Mutating an antibody Fv against nicotinic acid phosphoribosyltransferase

The target was nicotinic acid phosphoribosyltransferase from Erysipelotrichaceae, possibly a single domain of it: MIIISCPIKQDFVIETVEAIDTFQYKYEGKNGINLSFSVNTEDIEDAIKVAKAAIKSTEVGAVLYFQVKAA

The starting Fv, numbered sequentially along each chain, was: VH: EVQLVQSGAEVKKPGASVKVSCKASGYNINFHTMHWVRQAPGQGLEWIGGIEPLLGKPKYRQKFQGRVTMTADTSTSTVYMELSSLRSEDTAVYYCARGKLFRFRGGATYAFDVWGQGTLVTVSS VL: DVQVTQSPSSLSASVGDRVTITCRSSQSLVDSKGNNLLSWYLHKPGKAPQLLIYEASNRASGVPDRFSGSGSGTDFTLTISSLQPEDFATYYCMQLYSTPFTFGQGTKVEIK

All structures and effects on binding were computed rather than measured.

The first mutation was VH F31H. Phe31, in CDR-H1, lay against the target's helical Val50, Ala53, Ala54 and Ser57 and made backbone hydrogen bonds with its loop residues Asp21 and Thr22. The variant was predicted to lose much of its affinity. No reliable pose emerged, but histidine was probably too polar for this largely nonpolar patch.

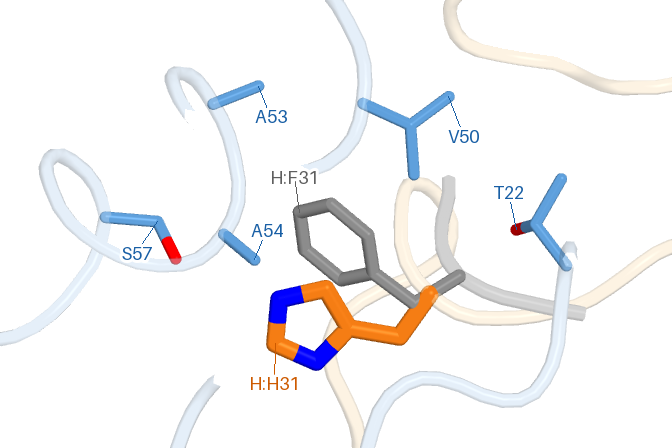
VH F31H, with the old side chain gray, the new one orange, and target Thr22, Val50, Ala53, Ala54 and Ser57 blue. Dashes in these pictures mark polar contacts in a single prediction; the text counts only contacts that most of the models share.

Next came VH F31Y+L101S+R103Y, which also altered CDR-H3. There Leu101 touched target Asp21 and Gln24, while Arg103 formed a salt bridge with target Asp21 and hydrogen bonds to the target backbone at Glu18 and Ile20. The prediction flagged an affinity loss. The pose shifted, both tyrosines settled near target Ser57, and VH Ser101 made no lasting contact. Losing the salt bridge may have hurt, though no mutation could be blamed individually.

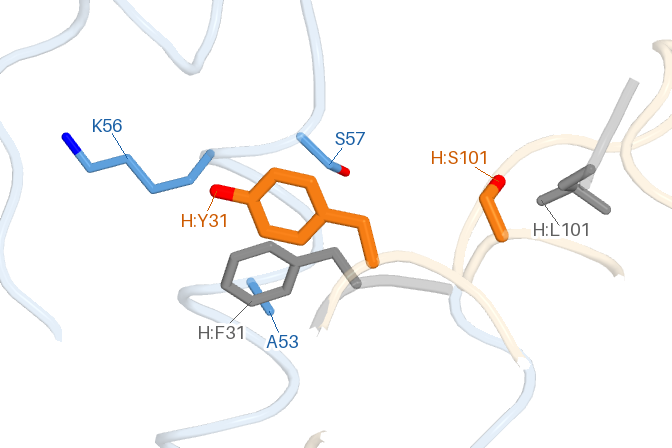
VH F31Y and L101S, with the old binder overlaid on the new pose, near target Ala53, Lys56 and Ser57.

VH L54N+G99L+T109V replaced a CDR-H2 leucine resting on target Val50 and Ala53, and two CDR-H3 residues without stable contacts. This binder outperformed the starting design in predicted binding and became the incumbent. VH Asn54 kept target Ala53, VH Leu99 grazed target Asp21, and VH Val109 stayed clear. CDR-H1 also resettled: Asn28 and Asn30 met target Ser57, and VH Phe31 traded target Ala53 and Ser57 for Thr16. That seating may explain the gain, which belonged to the three mutations together.

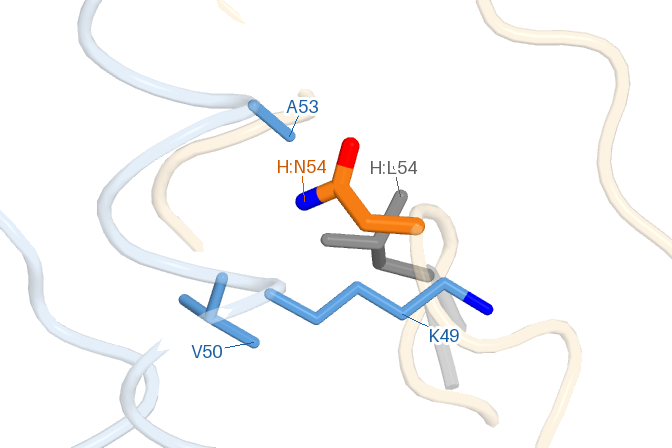
VH L54N beside target Lys49, Val50 and Ala53.

The mutation VH T33N was then made at a threonine that only brushed target Thr22. The computed outcome was a steep decline in binding, with no dependable pose. So light a contact explained little, although the space may have suited only a compact side chain.

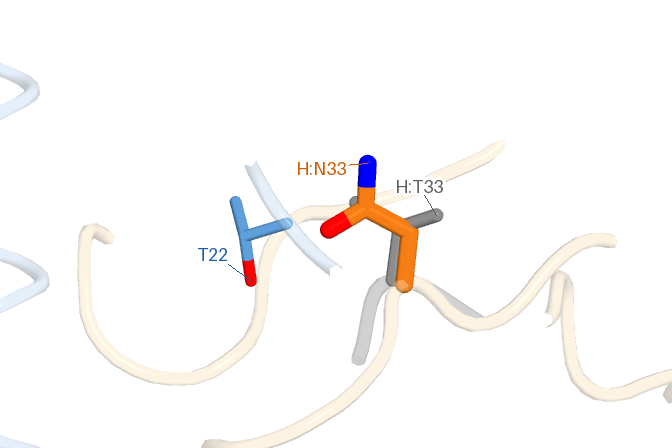
VH T33N, overlaid on the earlier pose, beside target Thr22.

VH G56E+F104H changed one residue in CDR-H2 and one in CDR-H3, neither in steady contact with the target. The variant gained predicted affinity, and both mutations were carried forward. The new side chains did not engage the target either, so the contacts left this gain unexplained.

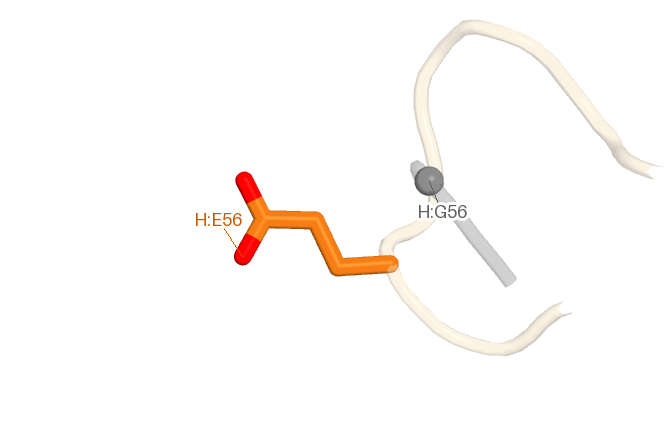
VH G56E, with no target residue near enough to draw.

In VH F31K+G106H+A108W, the phenylalanine being replaced now sat among target Thr16, Ala19, Ile20 and Ala54. VH Gly106 had no regular partner, and VH Ala108 skimmed target Gln24 and Asn40. The calculation flagged a large affinity loss and gave no trustworthy pose. Burying a lysine in that mostly nonpolar site was a plausible cause, but the other mutations could have contributed.

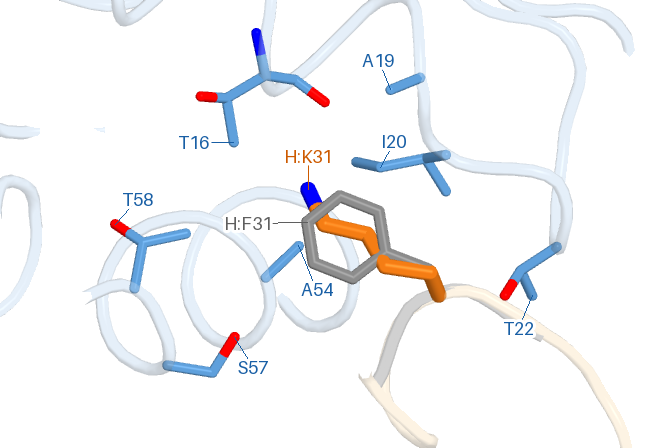
VH F31K, overlaid on the earlier pose, among target residues including Thr16, Ala19, Ile20 and Ala54.

VH E52F replaced a CDR-H2 glutamate that leaned on target Thr22 and Val50 without forming a salt bridge. The resulting binder underperformed the incumbent in modelled binding. The ring touched target Thr22 and Phe23, and VH His32 gained a backbone hydrogen bond to that threonine. These contacts did not account for the loss; perhaps the ring was too bulky to sit comfortably.

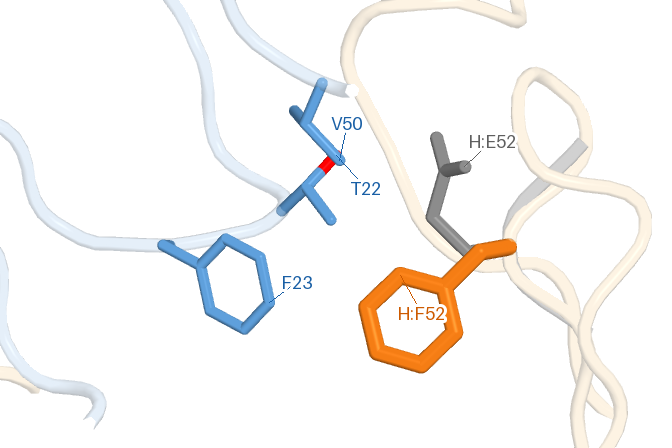
VH E52F beside target Thr22, Phe23 and Val50.

Two leucines were changed in VH L55M+L101K. The first covered the target helix at Asp46, Lys49 and Val50; the second lay on target Asp21 and Gln24, with a backbone hydrogen bond to the aspartate. The predicted result was a sharp drop in binding. With no credible pose, I could only suspect that one or both sites needed leucine's shape. Offering a positive charge near target Asp21 was apparently not enough.

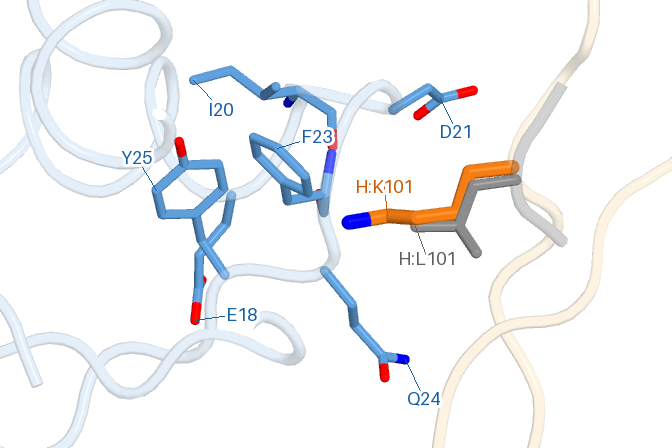
VH L101K, overlaid on the earlier pose, near target residues including Asp21, Phe23 and Gln24.

VH R103V removed the arginine that paired with target Asp21 and hydrogen-bonded to the target backbone at Glu18 and Ile20. This variant lost a great deal of predicted affinity and could not be placed with confidence. Valine has neither the reach, the charge nor the side-chain donors for those interactions, which probably explained the loss.

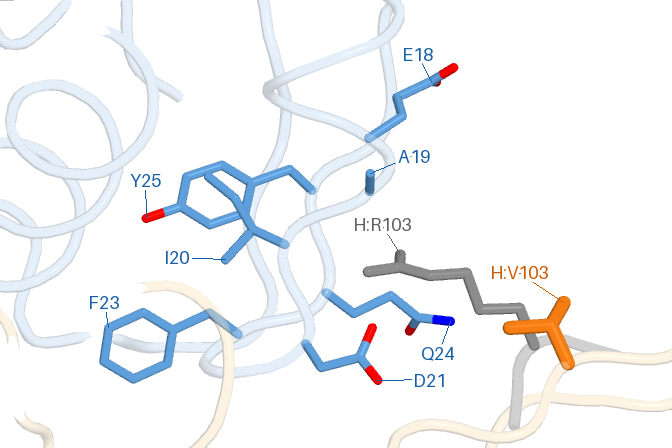
VH R103V, overlaid on the earlier pose, near target residues including Glu18, Ile20 and Asp21.

VH F31I put a branched aliphatic residue where the ring had met target Thr16, Ala19, Ile20 and Ala54. It was flagged for a large loss of computed affinity. Isoleucine kept the backbone pairing with target Asp21 and Thr22 but reached only Ile20 and Ala54 of that patch, and VH Tyr110 lost its hydrogen bond to the target Thr22 backbone. Hydrophobicity alone seemed insufficient without the ring's breadth.

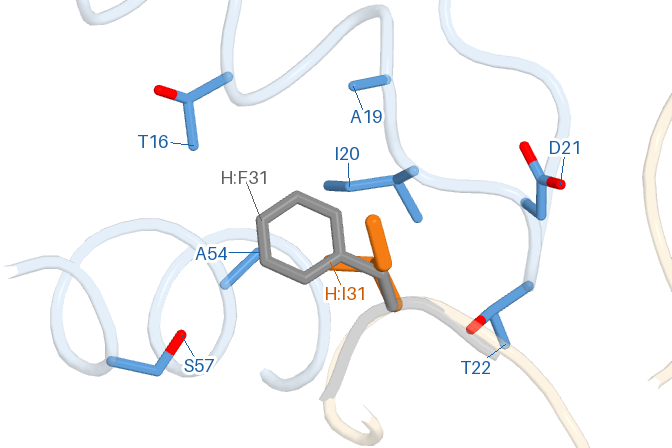
VH F31I among target Thr16, Ala19, Ile20, Asp21, Thr22, Ala54 and Ser57.

VH E52I returned to the glutamate lying against target Thr22 and Val50. The binder carrying it was predicted to outperform the incumbent, and took its place. The isoleucine touched only target Thr22, but VH Thr33 now also packed there, and VH Lys57 closed against target Asp46. Since phenylalanine had done worse, the site seemed to prefer a moderately sized nonpolar residue, perhaps because it avoided both crowding and a partly buried charge.

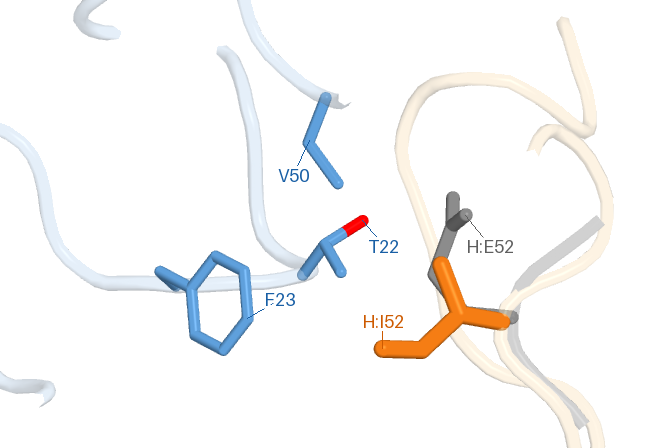
VH E52I beside target Thr22, Phe23 and Val50.

VH I52E + VL L37E exchanged that isoleucine on target Thr22 for glutamate again, and altered a CDR-L1 leucine with no stable target contact. The outcome was a decline in predicted binding. The restored glutamate regained target Val50, while VH Lys57 lost its salt bridge to target Asp43 and its packing against Asp46. This agreed with a preference for isoleucine, though the VL mutation's share was unknown.

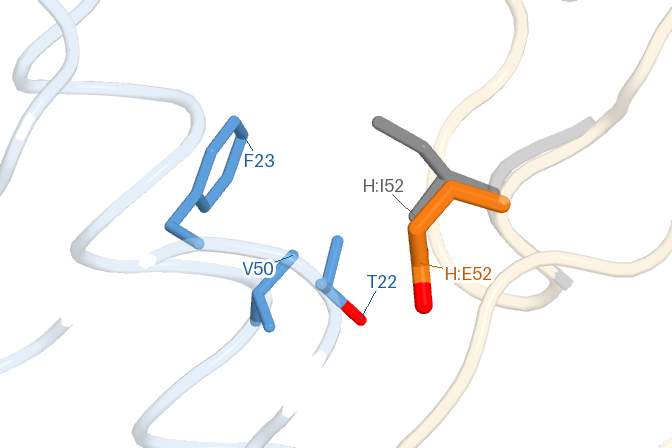
VH I52E beside target Thr22, Phe23 and Val50.

VH N30S+H32L replaced an asparagine resting on target Ser57 and a histidine that touched target Asp21 and made a backbone hydrogen bond to Thr22. The variant lost affinity in the prediction. Serine only grazed target Thr22, Ala54 and Ser57, while leucine kept the aspartate contact without the hydrogen bond. Either mutation might have loosened the hold of CDR-H1.

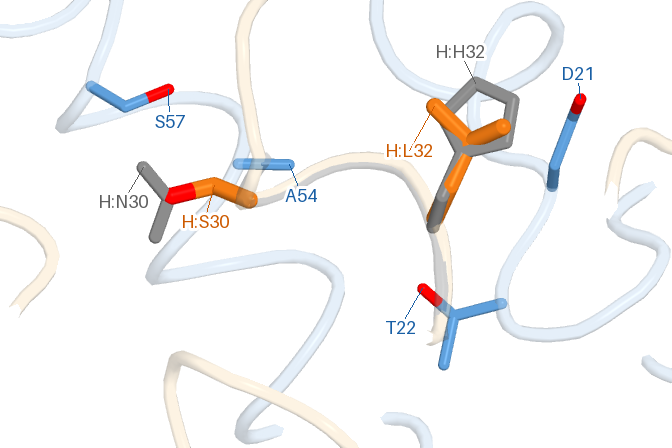
VH N30S+H32L near target Asp21, Thr22, Ala54 and Ser57.

VH L99R placed a positive charge where leucine had just reached target Asp21. The prediction suggested little or no change in affinity, and the incumbent stayed. The new arginine hydrogen-bonded to the target Thr22 backbone, but VH Arg103 lost its salt bridge with target Asp21, so the effects may have cancelled.

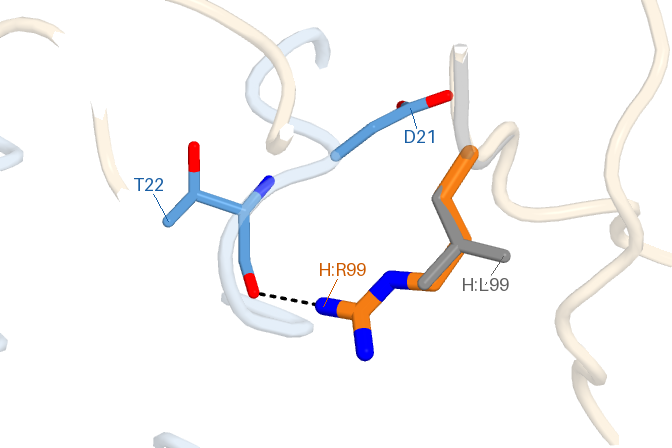
VH L99R beside target Asp21 and Thr22.

VH N54L+L99G + VL K33N restored two starting residues and changed a CDR-L1 lysine lacking steady target contact. VH Asn54 had been touching target Ala53, and VH Leu99 brushing target Asp21. This binder fell far short of the incumbent in predicted binding. VH Leu54 regained target Val50, and the other two new residues made no lasting contact. CDR-H1 slid back, with Asn28 and Asn30 releasing target Ser57 and VH Phe31 leaving target Thr16. This suggested that the VH Asn54 and Leu99 pair supported the newer seating, although neither was separated from the other or from the VL mutation.

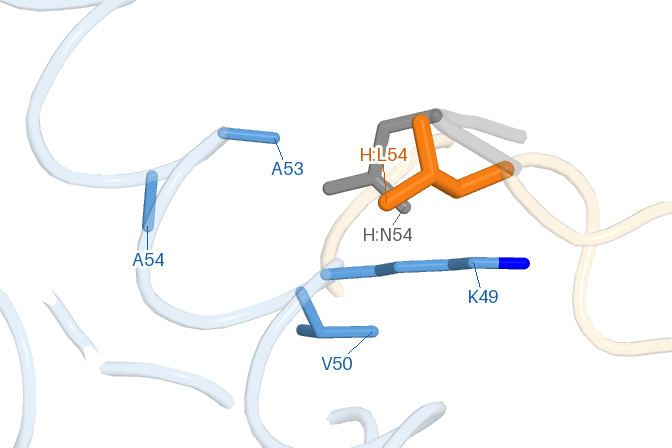
VH N54L beside target Lys49, Val50, Ala53 and Ala54.

The best design overall carried VH E52I+L54N+G56E+G99L+F104H+T109V, with VL unchanged. It had a confidently modelled interface and was predicted to bind far better than the start. Its sequence was: VH: EVQLVQSGAEVKKPGASVKVSCKASGYNINFHTMHWVRQAPGQGLEWIGGIIPNLEKPKYRQKFQGRVTMTADTSTSTVYMELSSLRSEDTAVYYCARLKLFRHRGGAVYAFDVWGQGTLVTVSS VL: DVQVTQSPSSLSASVGDRVTITCRSSQSLVDSKGNNLLSWYLHKPGKAPQLLIYEASNRASGVPDRFSGSGSGTDFTLTISSLQPEDFATYYCMQLYSTPFTFGQGTKVEIK

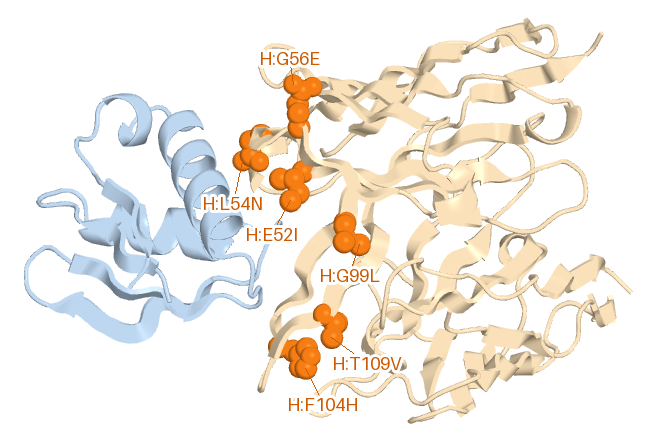
The final complex, with the target pale blue, the binder pale orange, and side chains differing from the start as orange spheres.

The predictions favored a binder that used VH to surround the target's Asp21 and Thr22. They called for phenylalanine at VH 31 to fill the neighboring nonpolar patch, and arginine at VH 103 to engage the aspartate and nearby backbone. VH His32, Thr33, Leu101 and Tyr110 completed that grip, with a medium-sized hydrophobe, isoleucine, preferred at VH 52. Along the target helix, VH Leu55 supplied packing, VH Lys57 paired with target Asp46 and nearby Asp43, and VH Asn28 and Asn30 met target Ser57. VH Asn54 and Leu99 were best kept together, as were VH Glu56 and His104, whose benefit remained unexplained.

The models argued against histidine or isoleucine at VH 31, asparagine at VH 33, phenylalanine at VH 52 and valine at VH 103. Replacing VH Asn30, His32, Leu55 or Leu101 also looked unfavorable, though that evidence came only from combined mutations.